The starting design is a 64-residue minibinder that rests its second and third helices against the target, a bacterial spore germination immunoglobulin-like domain-containing protein from Ilumatobacter sp.

Target: MAEEIINQAGPLPIEAKVQTGSTGPASLAVAGSAWSETKNAMLGVDVEFDGTVVGTAKIFSNGTKTHRALVSMHFAVELDKPFTGDPPTEPPVYTVILKPTNGETITDFNDWFQVVLNF

Starting binder: DEESMSRDELMERVEEAVEKLGITVSEELLEATVDNIAENEDDDYEELKEALDAFVKFLKQEQQ

Structure prediction before any mutation:
């Protein structure tokens, strides 16, 4: 099962929500790009799942102001929330946030980000 | 005379450095980085070496 959570231009941060009653191991597939004003810098985008950074998508950049594609990554997550409500009939909601990992990592409207939840 | 490094030479150098230093890094990140560095064909040998050395230094810091 796959659900596209994010498919939009920057800048970061980007926040999105997914509602699912599924449980067990899952993964977030992340793609995007960034640039820097710093020559020779490791650029990165932190992937936050329900308030926890589960990984960082990275690329080394050896130029200034050139947009570089992040290495596409899959990050393990756990779908473990109970149904909500009284009675508990509503599937839980998870929050995904993408944000730059450091001050050298810059994003703007020319960077495109995609996140897919595989479960 | 200005010298440069080919993509293949850059790849060999970074693989040797990673092996020598015992760095764990994905092949995808290595290849993407070498491609980015090699894309600047106007960079001379010292500029390419500086970029490669900086990359290896970042990888080393991440493993500590």
């Amino acid at each position: 099962m796959a659900e596209e959570i994010i498919n939009q231009a920057g800048p970061l941060p980007i926040e999105a929500k997914v509602q699912t009653g599924s449980t067990g191991p899952a993964s977030l597939a992340v793609a995007g790009s960034a640039w820097s004003e710093t020559k020779n810098a490791m650029l990165g985008v932190d992937v936050e799942f329900d308030g926890t950074v589960v990984g960082t998508a990275k690329i080394f950049s050896n130029g200034t102001k050139t947009h570089r594609a992040l290495v596409s990554m899959h990050f393990a997550v756990e779908l473990d929330k109970p149904f909500t409500g009284d009675p508990p009939t509503e599937p839980p909601v998870y929050t995904v946030i993408l944000k730059p990992t450091n001050g050298e990592t810059i994003t703007d409207f020319n960077d495109w980000f995609q996140v897919v939840l595989n479960f | 005379d200005e010298e440069s490094m080919s993509r293949d030479e850059l790849m060999e150098r970074v693989e040797e450095a990673v092996e020598k230093l015992g760095i764990t890094v994905s092949e995808e990140l290595l290849e993407a980085t070498v491609d980015n560095i090699a894309e600047n064909e106007d960079d001379d040998y010292e500029e390419l070496k500086e970029a490669l050395d900086a990359f290896v230094k970042f990888l080393k810091q991440e493993q500590q």

The binder's T33, I37, A54, F55 and F58 gather around F60 on a target strand, while its L29 lies against target I59 and V71. Binder N36 hydrogen-bonds to the F60 backbone, and binder E39 and E62 form salt bridges with target R68 and K58, respectively.

Every structure and binding change here is computed, not measured. Each variant is built on the best design so far, called the parent.

## L29V

The L29V variant is predicted to perform worse than the parent. On helix 2, leucine reaches both I59 and V71 of the target, whereas valine keeps only V71. The shorter side chain probably covers too little of this hydrophobic patch.

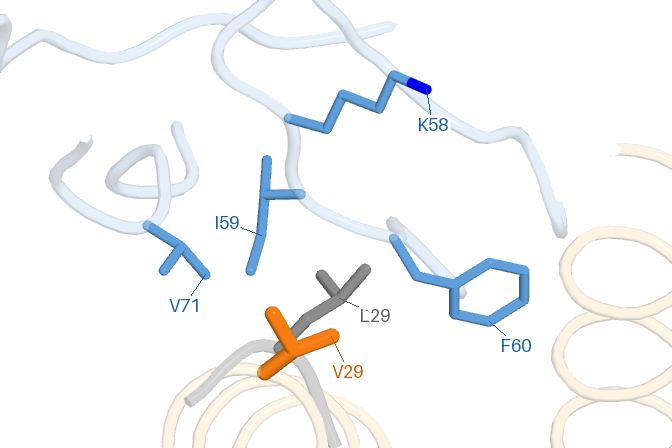
L29V near target I59 and V71, with the old side chain gray, the new one orange and target residues blue. The close-ups each come from a single predicted structure, whose polar contacts are dashed; the text counts only contacts that most of the models share.

## E28D/L29K/E50I

The binder bearing E28D/L29K/E50I falls far below the parent in predicted binding. The model cannot place it reliably, so there are no new contacts to read. Both glutamates only graze the target in the parent, making the loss of L29's packing a plausible but unisolated cause.

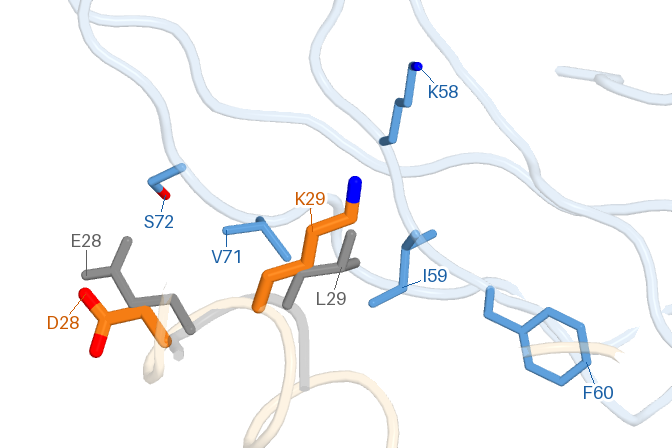
L29K and E28D near target I59, V71 and S72.

## V34A

The V34A variant is expected to bind less strongly than the parent. Neither side chain at this helix 2 position makes steady contact with the target, so the contacts don't explain the drop.

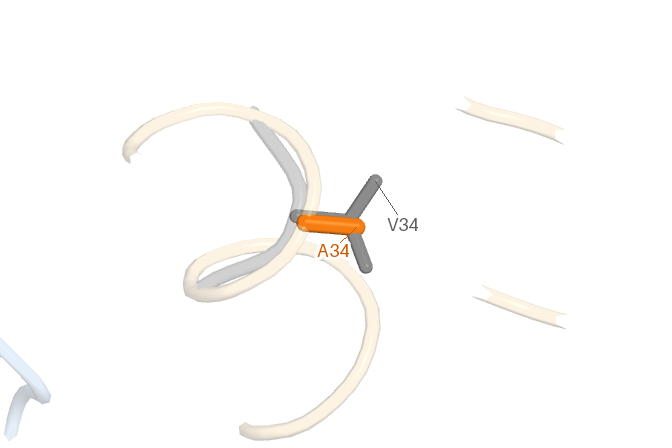
V34A, with no target residue close enough to draw.

## A51L

Predicted affinity after A51L stands far below the parent's. This helix 3 alanine just brushes target N40, F60 and N62, and with leucine the model finds no dependable docking arrangement. The space may be too tight for a large side chain.

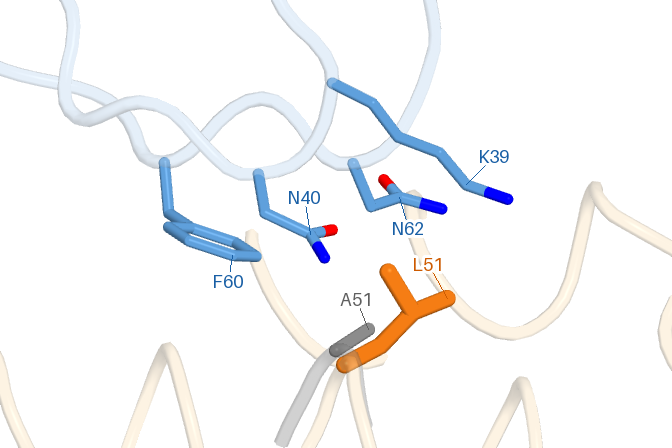
A51L near target N40, F60 and N62.

## A51S

Computed affinity following A51S turns out higher. Serine adds only a hydroxyl, which hydrogen-bonds to target N40 and seems to suit this snug, partly polar spot. A salt bridge also appears between binder D43 and target K39. This variant becomes the parent.

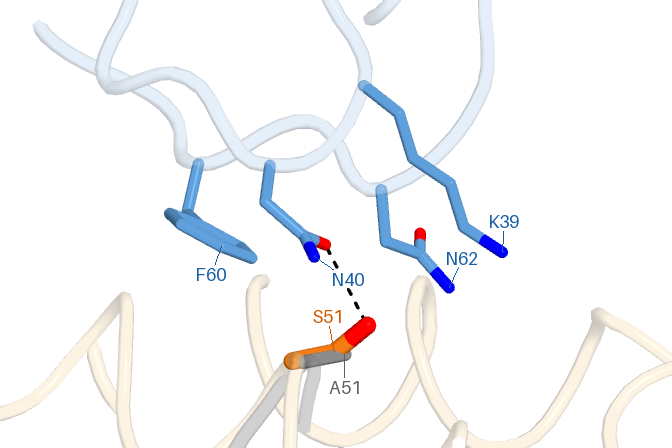
A51S near target K39, N40, F60 and N62.

## S51M

Following S51M, predicted binding is greatly reduced. Methionine packs against target N62 but gives up the hydrogen bond to target N40. Binder N36 also loses its bond to the F60 backbone, and D43 its salt bridge. As with leucine, bulk here appears to disturb how the binder sits.

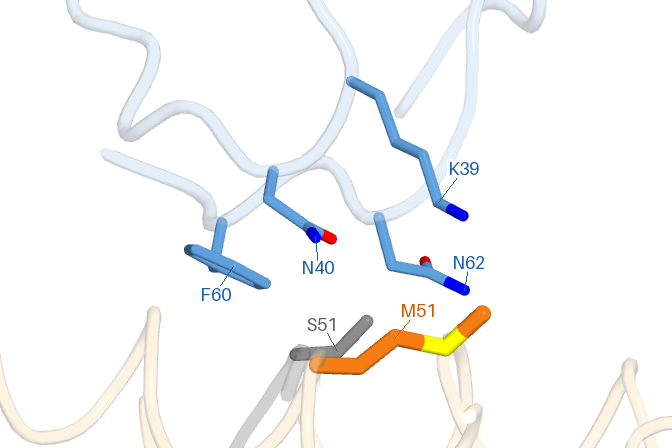
S51M near target K39, N40, F60 and N62.

## L48Q/L52V/F58L

The L48Q/L52V/F58L variant is predicted to perform better than the parent. All three changes lie on helix 3, but only position 58 steadily touches the target, where leucine keeps phenylalanine's contacts with A41, M42 and F60.

Binder L59 now reaches target M42, S51 meets target F60, and binder N40 hydrogen-bonds to the target's N62 backbone, although E62 stops packing against target K58. The helix may settle more comfortably, but no single change can take the credit. All three carry forward in the new parent.

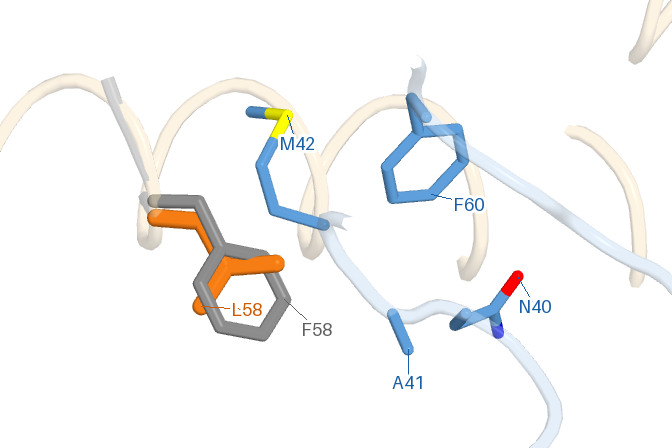
F58L near target A41, M42 and F60.

## E16A

The binder bearing E16A performs about like the parent in the model. This helix 1 position has no lasting contact with the target before or after, and the parent keeps its glutamate.

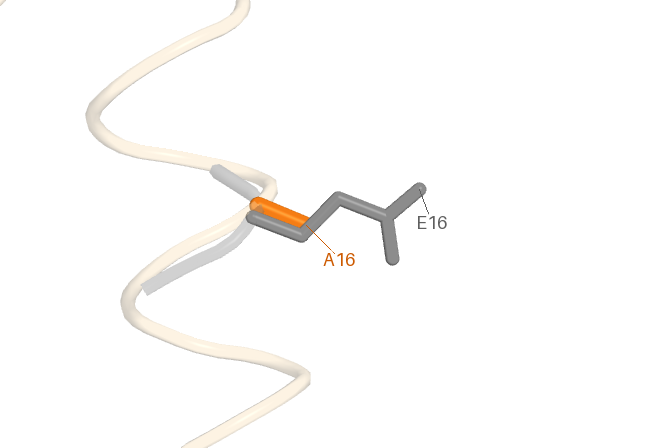
E16A, with no target residue close enough to draw.

## D43E

The D43E variant is expected to bind about as strongly as the parent. The longer loop residue keeps the salt bridge to target K39 and adds packing and a hydrogen bond with target N62. Binder N36 loses its backbone hydrogen bond to that same residue, perhaps cancelling the gain. D43 stays.

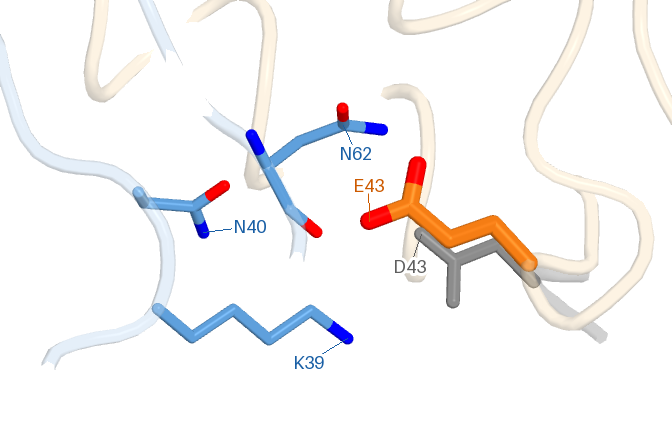
D43E near target K39 and N62.

## L59S

Modelled affinity after L59S stands below the parent's. The helix 3 leucine packs against target M42, which serine hardly reaches. Several polar contacts rearrange too, but the simplest reading is that methionine favors a sizeable nonpolar neighbor.

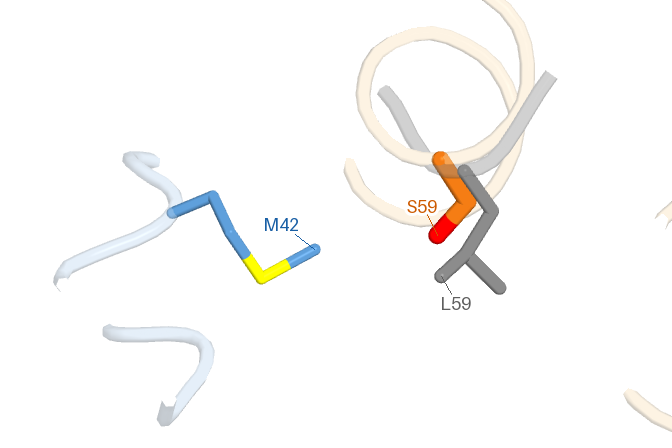
L59S beside target M42.

## L29K

Predicted affinity following L29K turns out lower. Lysine loses target I59 and only skims V71, while binder L59 comes off target M42. Together with the valine result, this suggests that position 29 needs both reach and a hydrophobic tip.

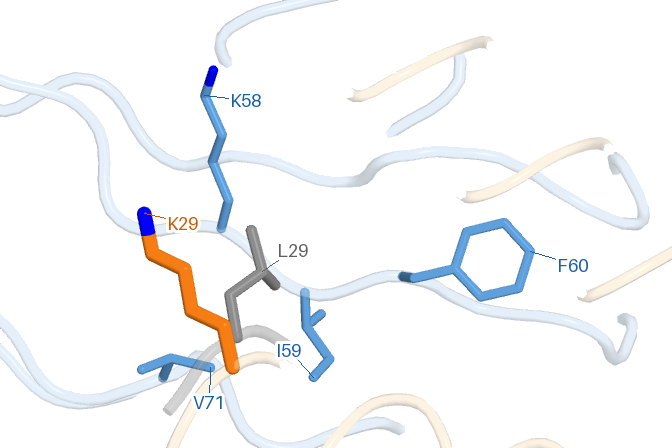
L29K near target I59 and V71.

## D43E/A54L/E62D

Following D43E/A54L/E62D, computed binding is reduced. Both acidic replacements keep their salt bridges, but leucine at 54 retains only target N40 and loses F60, as do binder I37 and S51. Since D43E alone is neutral, crowding by L54 is a reasonable suspect, though E62D may contribute.

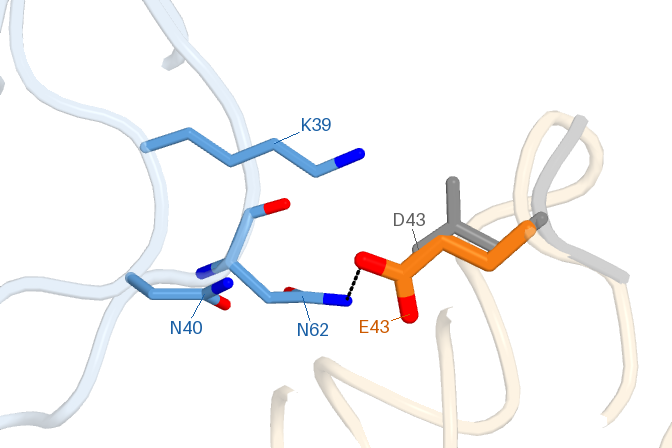
D43E near target K39, N40 and N62.

## E39K/L58A/E62R

The E39K/L58A/E62R variant is predicted to perform far worse than the parent. Both charge reversals remove salt bridges, to target R68 and K58, and the new arginine puts positive charge beside that lysine. Alanine at binder position 58 keeps target M42 but loses A41 and F60. Repulsion and thinner packing could both matter.

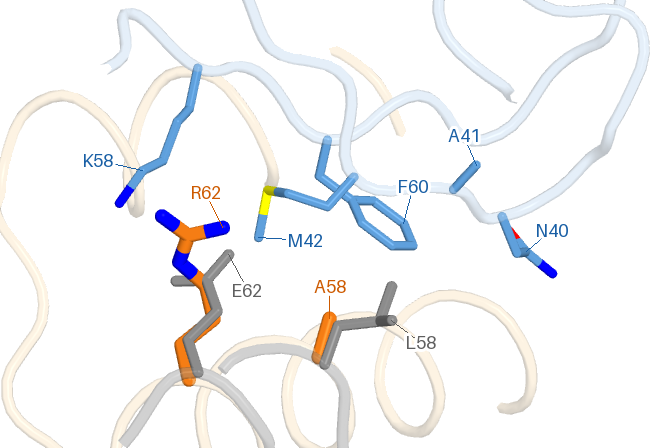
L58A and E62R near target A41, M42, K58 and F60.

## N40D

The binder bearing N40D roughly matches the parent in predicted binding. Aspartate lacks asparagine's hydrogen-bond donor, and this loop residue loses its bond to the target's N62 backbone. The salt bridge from binder D43 goes too, suggesting that neither link is essential. The parent is unchanged.

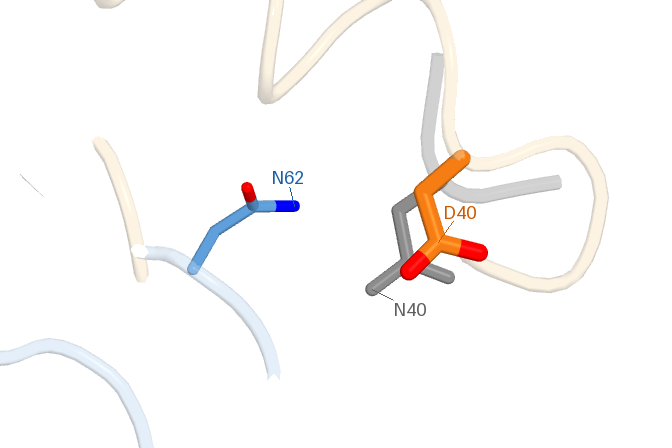
Binder N40D beside target N62.

## E28D/A32V/T33V

The E28D/A32V/T33V variant is expected to bind far less strongly than the parent. Position 28 still only grazes the target, V32 gains packing against target I59 and V71, and V33 stays on F60. However, binder N36 loses its hydrogen bonds to the F60 backbone and R68, and I37 leaves F60. The changes may together shift helix 2 out of position.

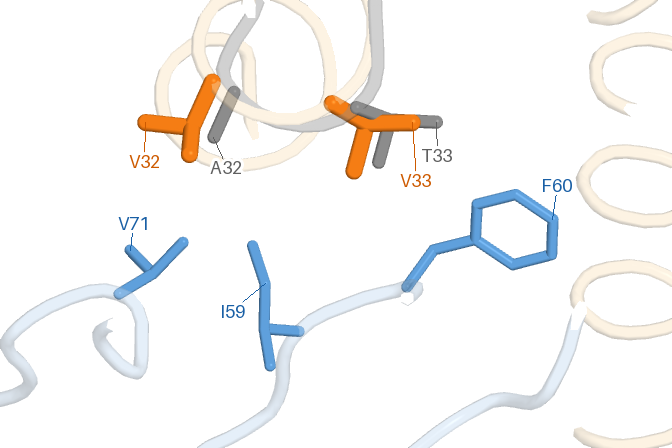
A32V and T33V near target I59, F60 and V71.

## D43R/L58E/L59Y

Predicted affinity after D43R/L58E/L59Y stands far below the parent's. Arginine hydrogen-bonds to the target's N62 backbone but brings like charge near target K39. Glutamate at 58 abandons the nonpolar A41 and F60 of the target and scarcely meets M42, though tyrosine at 59 still packs there. Either new charge could be costly.

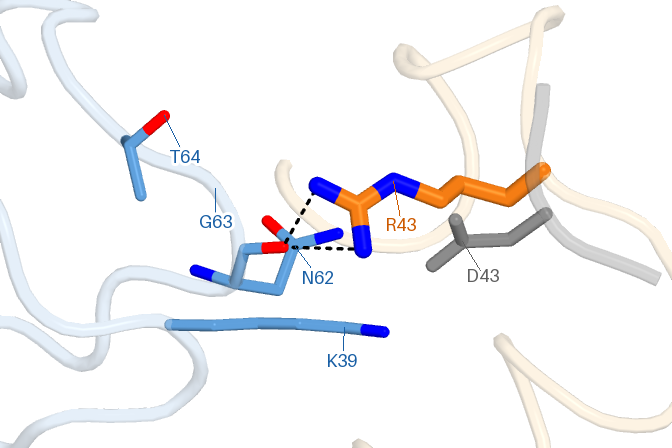
D43R near target K39 and N62.

## E39R

Computed affinity following E39R turns out essentially unchanged. The glutamate on helix 2 pairs with target R68, while arginine makes no steady contact. That salt bridge seems dispensable, perhaps because water competes for exposed charges. The parent retains E39.

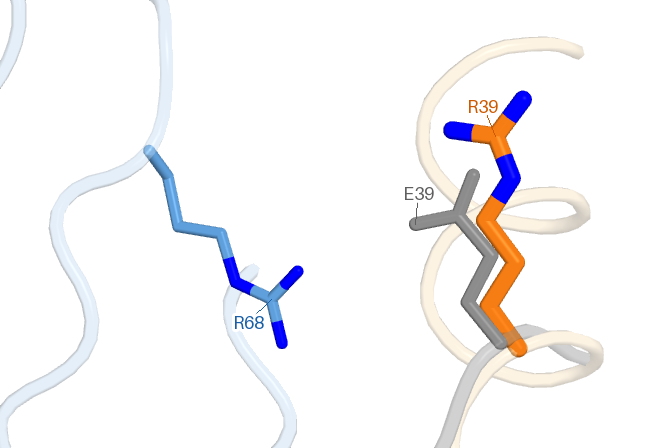
Binder E39R near target R68.

## N36D/D43W/S51T

Following N36D/D43W/S51T, predicted binding is sharply reduced. D36 gains a salt bridge with target R68 but loses the hydrogen bond to the F60 backbone. Tryptophan trades the bridge to target K39 for packing on N62, and threonine keeps F60 but loses the bond to target N40. The lost hydrogen bonds may outweigh the gains, though the changes can't be separated.

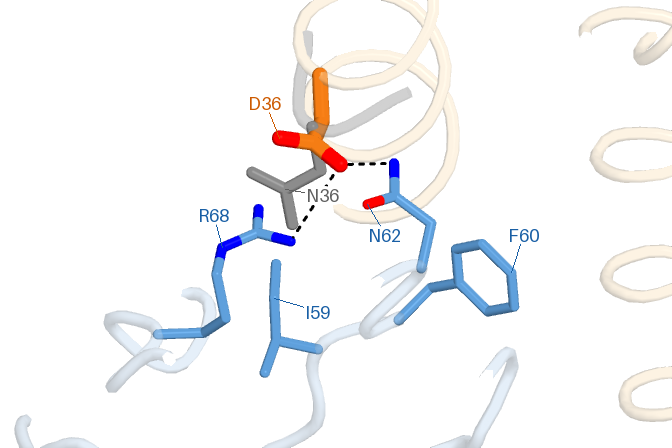
N36D near target F60, N62 and R68.

## R13E/D35S/D43L

The R13E/D35S/D43L variant is predicted to perform worse than the parent. Positions 13 and 35 have no steady target contact either way, while leucine at 43 drops the salt bridge to target K39 and only brushes N62. N40D loses that bridge without a clear cost, so the contacts leave this result partly unexplained.

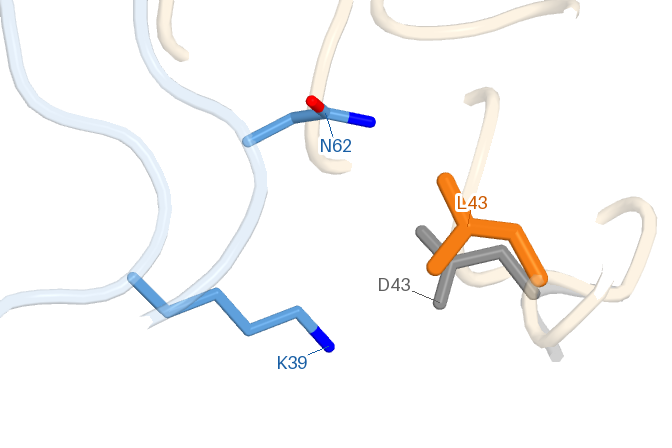
D43L near target K39 and N62.

## What the target favors

The best design carries L48Q/A51S/L52V/F58L. Its modelled interface is confident, and its predicted binding is far better than the starting design's.

Final binder: DEESMSRDELMERVEEAVEKLGITVSEELLEATVDNIAENEDDDYEEQKESVDAFVKLLKQEQQ

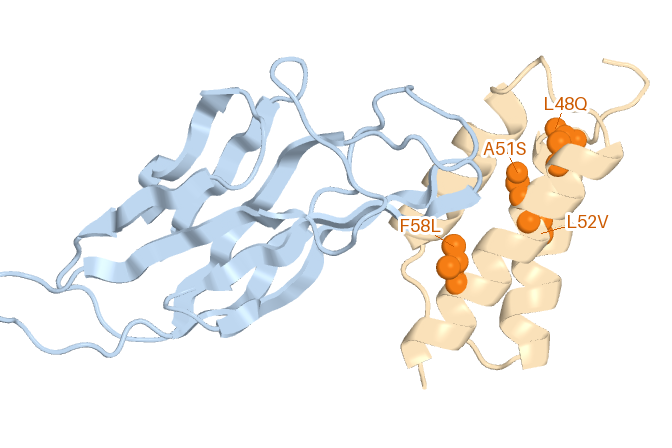
The final complex, with the target pale blue, the binder pale orange and side chains that differ from the start as orange spheres.

The predictions favor close, mostly nonpolar packing around target F60 and M42, supplied by binder T33, I37, A54, F55, L58 and L59. Leucine suits binder positions 58 and 59, and also 29, where it spans target I59 and V71. Position 51 does best with a small serine that hydrogen-bonds to target N40. Asparagine at 36 looks worth keeping, since several of the poorest variants lose its bond to the F60 backbone.

Acidic residues at binder 39, 43 and 62 complement target R68, K39 and K58, although the first two bridges appear individually expendable. The predictions argue against bulk at 51, shorter or charged side chains at 29, and serine at 59. On the weaker evidence of combined changes, they also discourage enlarging 54, shrinking or charging 58, and placing positive charge beside the target's lysines.